Q: The target is the bacterial carbon storage regulator: MGFLTVTRREGETIRLTIDPGVDTEKLLALLLRDGITIHMHRGQRDGHIRVGIEAPKQIQISRAELVED

The starting antibody Fv, numbered sequentially along its heavy chain (HC) and light chain (LC), is: VH: EVQLVQSGAEVKKPGSSVKVSCKASGGTLSGSIISWVRQAPGQGLEWMGGIIVDFGVTNYAQKFQGRVTITADESTSTAYMELSSLRSEDTAVYYCARQNNKKAEPDTISWGQGTLVTVSS VL: NFMLTQPHSVSESPGKTVTISCTRSSGSIDKDYVYWYQQRPGSAPTTVIYRDTNRQSGVPDRFSGSIDSSSNSASLTISGLKTEDEADYYCQSHEGTVLNVVFGGGTKLTVL

Predicted complex (target, then binder):
């Protein structure tokens, strides 16, 4: 399992992708047992949200590439 | 690099409680997972529990469930571990360990210097 | 819960290579990240390897971590062994969540 914390603003996105060449049966088994957990909490600055994502290590978590500021 | 500075050694009687602190220096606990790990004399490392600081989410090893409470105070950059109903077998060095989980920062793990807790009658 | 099994002790001469194993008792070693810690006598642990294969800053490149799915194990390899490498070494992984930590029993490395 991996864990990533990011800060987002309203309208910004987080992208989850699967590594090429992953063992799909193994990944599906991990997802069925553990799932993906998303934590949200109000950030310190106004308009910001803390997002914590816990997912199998084979799932890539990305941001910024989908939202240009 | 973030340094973790723990509170000083303590001598406790059976049945009492101890609260050990772990302060981040040169940085913050924001974006951190803090684990508490103990080591009895001559023994290996034993995980007690941890906290995801930004979300206040905790989990404890079954052995310590009901006796341990882990908290964090972001405003002072300090994490705490409180162990109640102390017994002689709780004599150990208690460590905090910090994993940084912010994407824009290095994914590193830092250890505190350890806090000796001695439980004796 | 699963266990991480390490040899109790290993020894080797300076300049040689030693490998410390960490075998997972149930479930796949690939499922969760593996970490390696060094603890010199009287000192706190320090991190050597994080997330399977990455060296922590300041760790010499003669330290390497690897995963072997076929034996369901992780390994810490130390090449060019130095007397300063004499320490206890622990592997660590997770079960189901980053908030559920499992340590190996530890390995005492002696450099003779």
């Amino acid at each position: 399992m991996g864990f990533l914390t990011v800060t987002r603003r309203e309208g910004e996105t987080i992208r989850l992708t699967i590594d090429p060449g992953v063992d799909t049966e193994k990944l599906l088994a991990l997802l069925l047992r553990d799932g993906i957990t998303i934590h949200m909490h109000r950030g310190q600055r106004d308009g910001h949200i803390r997002v914590g994502i816990e997912a199998p290590k084979q799932i890539q978590i990305s941001r910024a590439e989908l939202v240009e500021d | 690099e973030v340094q973790l500075v723990q509170s000083g050694a303590e001598v406790k009687k059976p049945g009492s409680s101890v609260k050990v602190s772990c302060k981040a220096s040169g940085g913050t606990l924001s974006g951190s997972i803090i684990s508490w790990v103990r080591q009895a004399p001559g023994q290996g490392l034993e995980w007690m529990g941890g906290i995801i600081v930004d979300f206040g989410v905790t989990n404890y090893a079954q052995k310590f469930q009901g006796r341990v409470t882990i908290t964090a105070d972001e405003s002072t950059s300090t994490a705490y571990m409180e162990l109640s109903s102390l017994r002689s077998e709780d004599t150990a060095v208690y460590y905090c360990a910090r994993q940084n989980n912010k994407k824009a920062e290095p994914d590193t793990i830092s250890w505190g210097q350890g806090t000796l807790v001695t439980v004796s009658s | 819960n699963f266990m991480l099994t390490q040899p109790h002790s290993v020894s080797e001469s300076p300049g040689k290579t030693v490998t410390i194993s960490c075998t997972r008792s149930s479930g796949s070693i690939d499922k969760d990240y593996v970490y390696w810690y060094q603890q010199r006598p009287g000192s706190a642990p320090t991190t050597v390897i994080y997330r399977d294969t990455n060296r922590q800053s300041g760790v010499p490149d003669r330290f390497s971590g690897s995963i072997d799915s076929s034996s369901n194990s992780a390994s810490l390899t130390i090449s060019g062994l130095k007397t300063e490498d004499e320490a206890d070494y622990y592997c660590q992984s997770h079960e189901g969540t980053v908030l559920n930590v499992v340590f190996g029993g530890g390995t005492k490395l002696t450099v003779l």

A: All structures and changes in binding described here are computed predictions, not measurements.

Q: HC Asp54, in CDR-H2, lies against target Arg50 and forms a salt bridge with it. What does the swap D54T do?

A: The candidate ranks worse than the start. It has no reliable predicted pose, so its contacts are unknown, though losing the negative charge beside the arginine is a plausible cause.

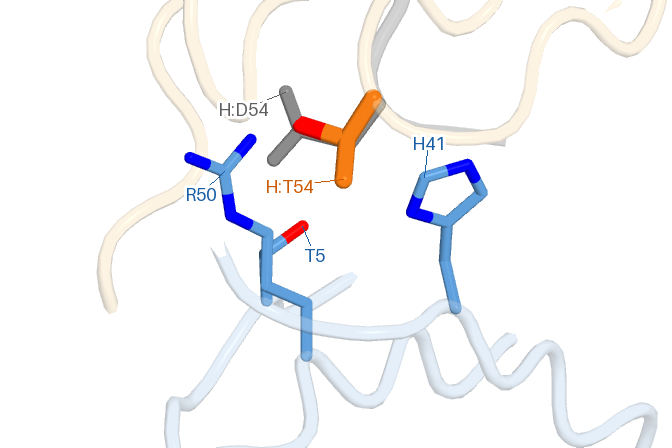
HC D54T is shown with the old side chain in gray, the new one in orange, and target Thr5, His41 and Arg50 in blue. Only one of the repeated predictions is pictured each time, with dashes for its possible hydrogen bonds; a bond that most other predictions lack is treated as absent in the text.

Q: HC Asn101, in CDR-H3, touches target Phe3 and hydrogen-bonds to its backbone, while its own backbone pairs with that of target Thr5. How does N101P fare?

A: The modelled interaction gets weaker, so the start remains the working design. The pose is too uncertain to read, but proline lacks both a backbone NH and a side-chain amide, so it probably cannot keep the same hydrogen bonds.

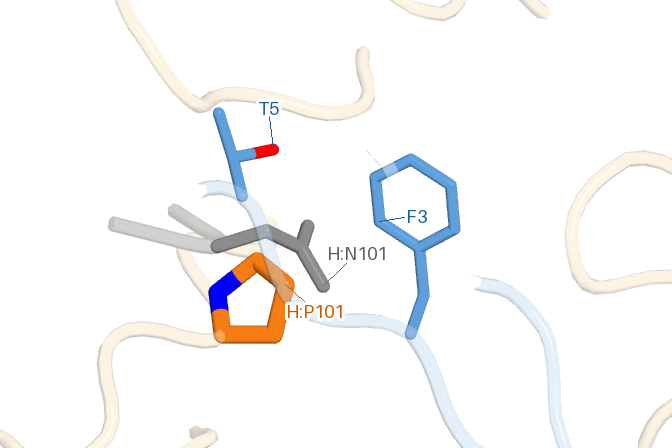
HC N101P is shown with target Phe3 and Thr5.

Q: HC Ile52, in CDR-H2, rests against target Phe3. What about I52M?

A: This one ranks far better and becomes the working design. Methionine keeps the contact with target Phe3 and also reaches target His39 and Glu54, while LC Val98 now packs against that glutamate too. The longer, unbranched side chain probably fills space that isoleucine cannot reach.

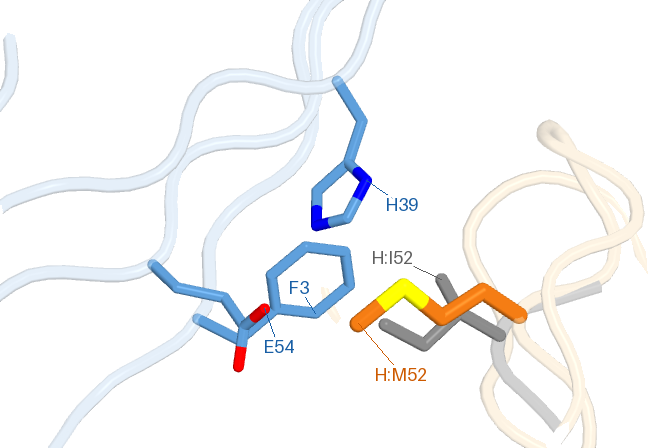
HC I52M appears with target Phe3, His39 and Glu54.

Q: On that background, what if HC Asp54, the salt-bridge partner of target Arg50, undergoes D54Q?

A: The modelled interaction gets much weaker, and aspartate stays. Glutamine still lies against target Arg50 and makes a backbone hydrogen bond with it, but the salt bridge is gone. So is a backbone bond between HC Lys103 and target Thr5. Neutral contact seems a poor substitute for the charge pair.

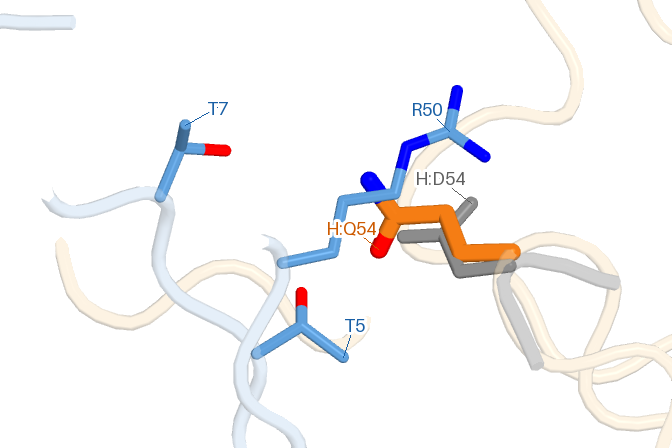
HC D54Q is drawn with target Thr5, Thr7 and Arg50.

Q: HC Lys103, in CDR-H3, touches target Leu4 and hydrogen-bonds to the backbones of target Thr5 and Ile61. What comes of K103I?

A: It ranks better and is carried forward. Isoleucine keeps the backbone pairing with target Thr5 and nestles against target Val6, Ile61, Ser62 and Arg63. A branched hydrophobic residue likely suits these strands. Elsewhere, LC Lys31 loses its salt bridge to target Asp34, and LC Arg24 comes near the similarly charged target Arg33, but the new packing apparently outweighs both.

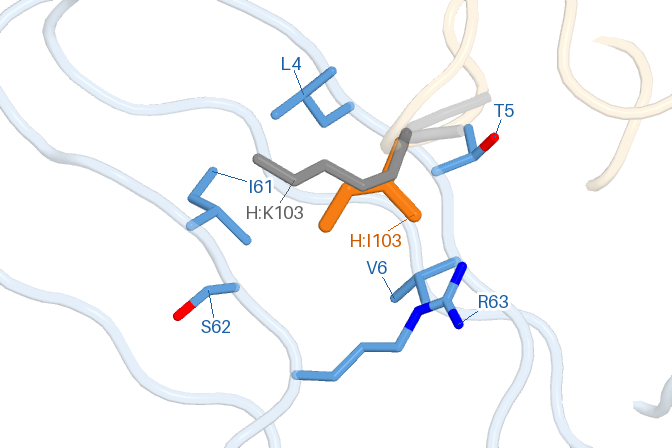
HC K103I is shown among target Leu4, Thr5, Val6, Ile61, Ser62 and Arg63.

Q: LC Asp52, in CDR-L2, forms a salt bridge with target Lys57. Does D52E change anything?

A: The ranking is about level, so the swap is not kept. Glutamate makes the same bridge, suggesting that the flexible lysine accommodates either length of acid.

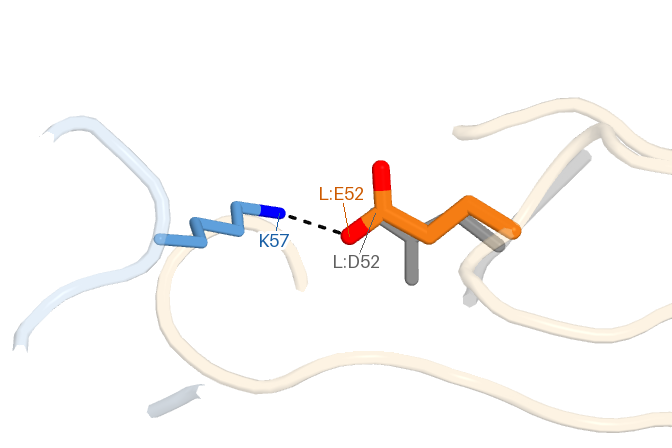
LC D52E appears beside target Lys57.

Q: HC Phe55, in CDR-H2, contacts target Phe3 and Thr5, along with the target stretches from His39 to His41 and Arg50 to Gly52. How does F55Q do?

A: It ranks worse, and phenylalanine stays. Glutamine hydrogen-bonds to target Thr5 but packs against only target His39 and Gly52. HC Val57 also gains contact with that histidine, yet these additions apparently cannot replace the ring's broad coverage.

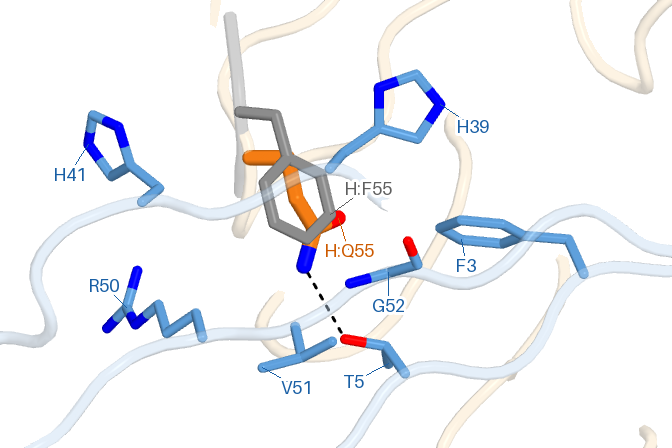
HC F55Q is drawn with target Phe3, Thr5, His39, His41 and Arg50 to Gly52.

Q: HC Asp107, in CDR-H3, has no consistent contact with the target. What happens with D107Q?

A: The modelled interaction gets stronger, and the swap joins the working design. Glutamine settles against target Leu4. The bridge from LC Lys31 to target Asp34 returns, and LC Arg24 no longer sits close to target Arg33. A longer, uncharged side chain is probably a better neighbour for leucine, though the light-chain shifts may also contribute.

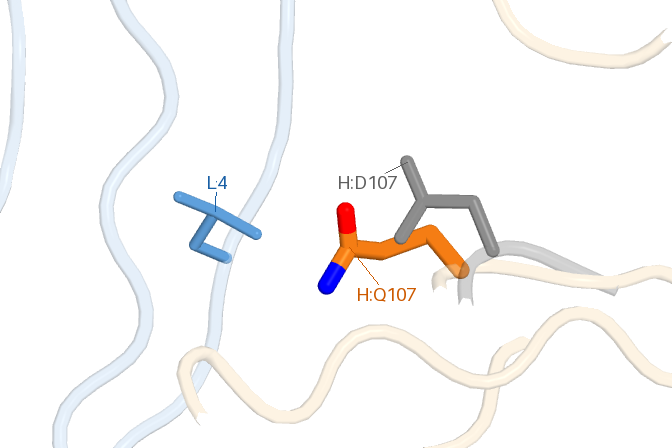
HC D107Q is shown next to target Leu4.

Q: LC Gly96, in CDR-L3, also lacks a lasting target contact. What does G96R bring?

A: The candidate ranks worse and is dropped. Arginine forms a salt bridge with target Asp34 but also presses against the positive target Arg33. Repulsion may outweigh the bridge, or the loop may need glycine's flexibility.

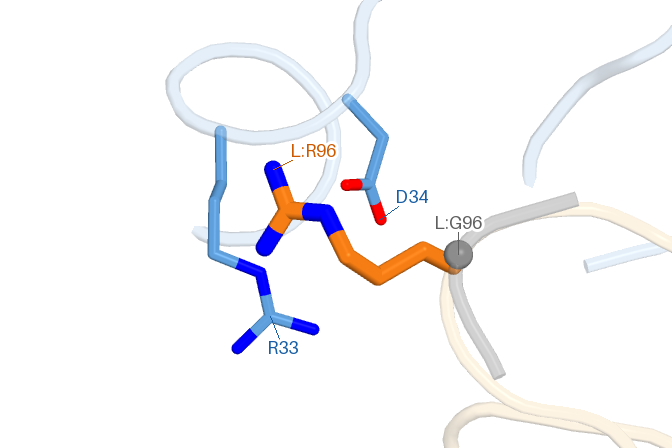
LC G96R appears with target Arg33 and Asp34.

Q: HC Ile103 now touches target Leu4, Val6 and Ile61 to Arg63, and pairs with the backbone of target Thr5. How does I103L compare?

A: The two rank about the same, and isoleucine is retained. Leucine keeps all of those contacts except the one with target Leu4, so the site seems to accept either hydrophobic shape.

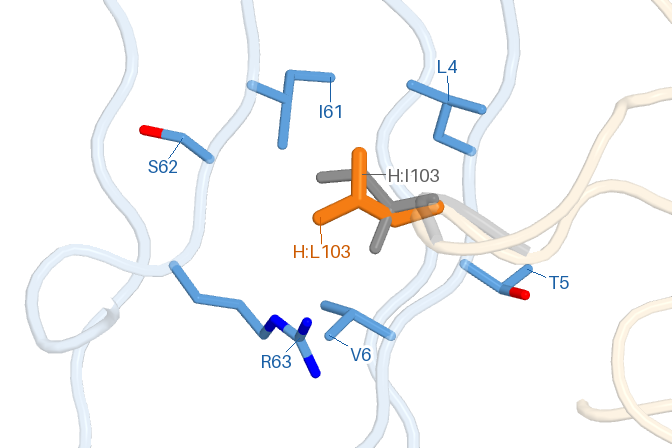
HC I103L is drawn with target Leu4 to Val6 and Ile61 to Arg63.

Q: HC Asp54 still pairs with target Arg50. What is the effect of D54H?

A: The modelled interaction weakens, leaving the working design as it is. Histidine lies against the arginine without a salt bridge. Like threonine and glutamine, it carries no negative charge, the likeliest common reason that all three fall behind.

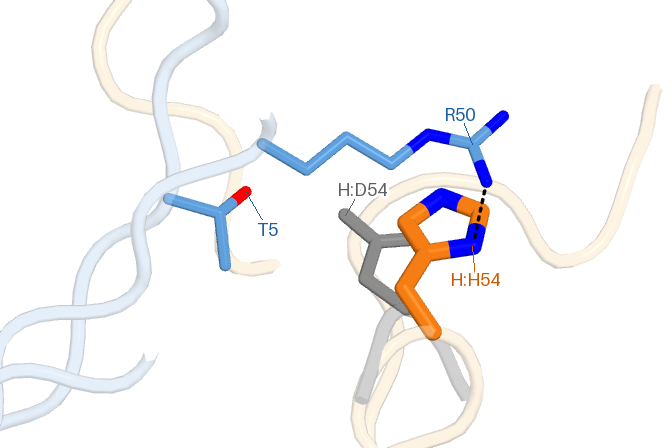
HC D54H is shown with target Thr5 and Arg50.

Q: HC Phe55 sits among target Phe3, His39 to His41 and Arg50 to Gly52. What about F55W?

A: Tryptophan ranks worse and is not adopted. It keeps most of those contacts, adding target Thr5 and losing target Met40. That small difference does not clearly explain the result, although the larger ring may fit less snugly.

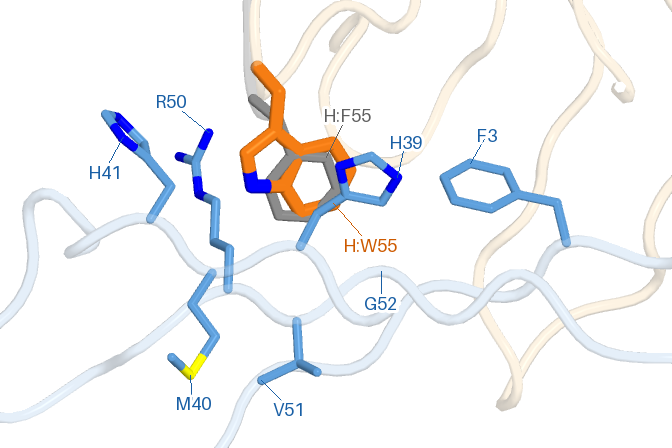
HC F55W appears among target Phe3, His39 to His41 and Arg50 to Gly52.

Q: LC Arg51, in CDR-L2, only grazes target Phe3 and Leu4. Where does R51T land?

A: It lands about even with the working design, which keeps arginine. Threonine makes no stable target contact, and HC Phe55 picks up target Thr5. The arginine probably contributes little.

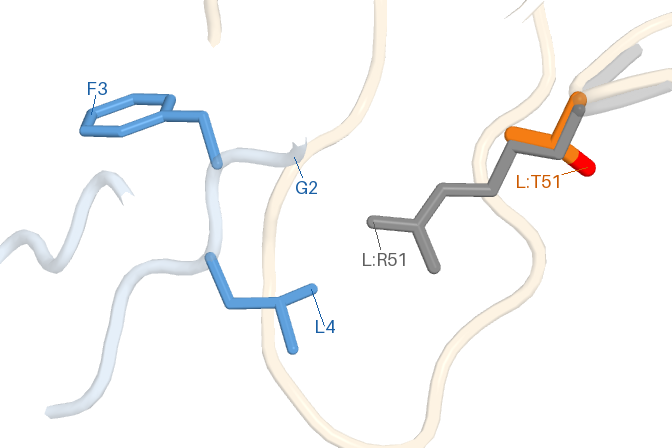
LC R51T is drawn with target Gly2, Phe3 and Leu4.

Q: LC Asp32, in CDR-L1, hydrogen-bonds to the backbone of target Met1. What follows from D32W?

A: The modelled interaction hardly changes, so aspartate stays. Tryptophan and LC Lys31 both lean on target Met1, and the tryptophan makes a backbone hydrogen bond with target Lys57. Meanwhile, target Glu54 loses its packing with HC Met52 and its hydrogen bond with LC Thr97, and LC Val98 lets go of target Met1. The gains and losses may cancel.

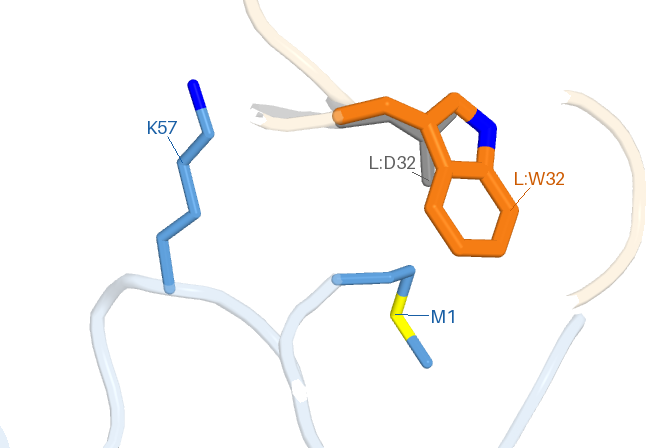
LC D32W is shown with target Met1 and Lys57.

Q: Back at LC Arg51, on the fringe of target Phe3 and Leu4, how does R51L fare?

A: The ranking is essentially unchanged, and the swap is left out. Leucine finds no steady partner on the target. HC Phe55 gains contact with target Thr5 and LC Tyr33 with target Met1, but LC Arg24 approaches target Arg33, and LC Lys31 loses its bridge to target Asp34. As with threonine, the position looks peripheral.

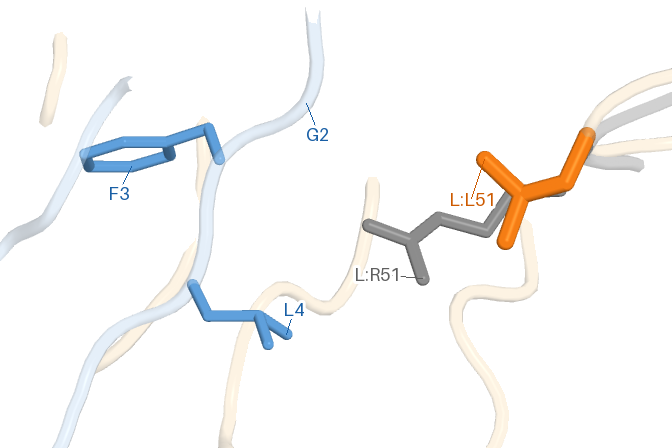
LC R51L appears with target Gly2, Phe3 and Leu4.

Q: LC Thr97, in CDR-L3, hydrogen-bonds to target Glu54. What does T97S do?

A: It ranks much the same, and threonine remains. Serine only brushes target Glu54, while LC Val98 loses its backbone bond to that residue and its contact with target Met1. These contacts may carry little weight.

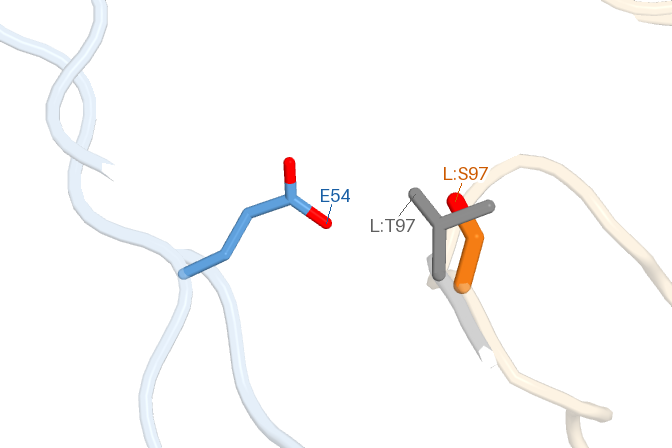
LC T97S is drawn beside target Glu54.

Q: Which candidate ranks best overall?

A: The one carrying HC I52M/K103I/D107Q ranks far better than the start and has a confidently predicted interface. Its sequence is: VH: EVQLVQSGAEVKKPGSSVKVSCKASGGTLSGSIISWVRQAPGQGLEWMGGIMVDFGVTNYAQKFQGRVTITADESTSTAYMELSSLRSEDTAVYYCARQNNKIAEPQTISWGQGTLVTVSS VL: NFMLTQPHSVSESPGKTVTISCTRSSGSIDKDYVYWYQQRPGSAPTTVIYRDTNRQSGVPDRFSGSIDSSSNSASLTISGLKTEDEADYYCQSHEGTVLNVVFGGGTKLTVL

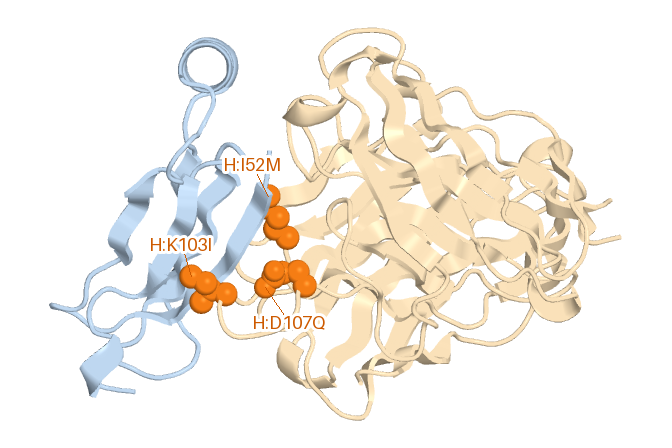
The whole complex is shown with the target in pale blue, the binder in pale orange and the HC I52M/K103I/D107Q side chains as orange spheres.

Q: What does this target want from a binder?

A: The predictions favor close heavy-chain packing along the target's strands. In CDR-H2, that means methionine at HC 52 and phenylalanine at HC 55 around target Phe3 and His39, with aspartate at HC 54 facing target Arg50. In CDR-H3, they favor asparagine at HC 101 for bonding to the target backbone, isoleucine or leucine at HC 103 against target Val6 and Ile61, and glutamine at HC 107 beside target Leu4.

The light chain appears more tolerant. Either acid at LC 52 pairs with target Lys57, and the swaps at LC 32, 51 and 97 make little difference. The predictions argue against removing the charge at HC 54, putting glutamine or tryptophan at HC 55, placing proline at HC 101, or bringing an arginine at LC 96 close to target Arg33.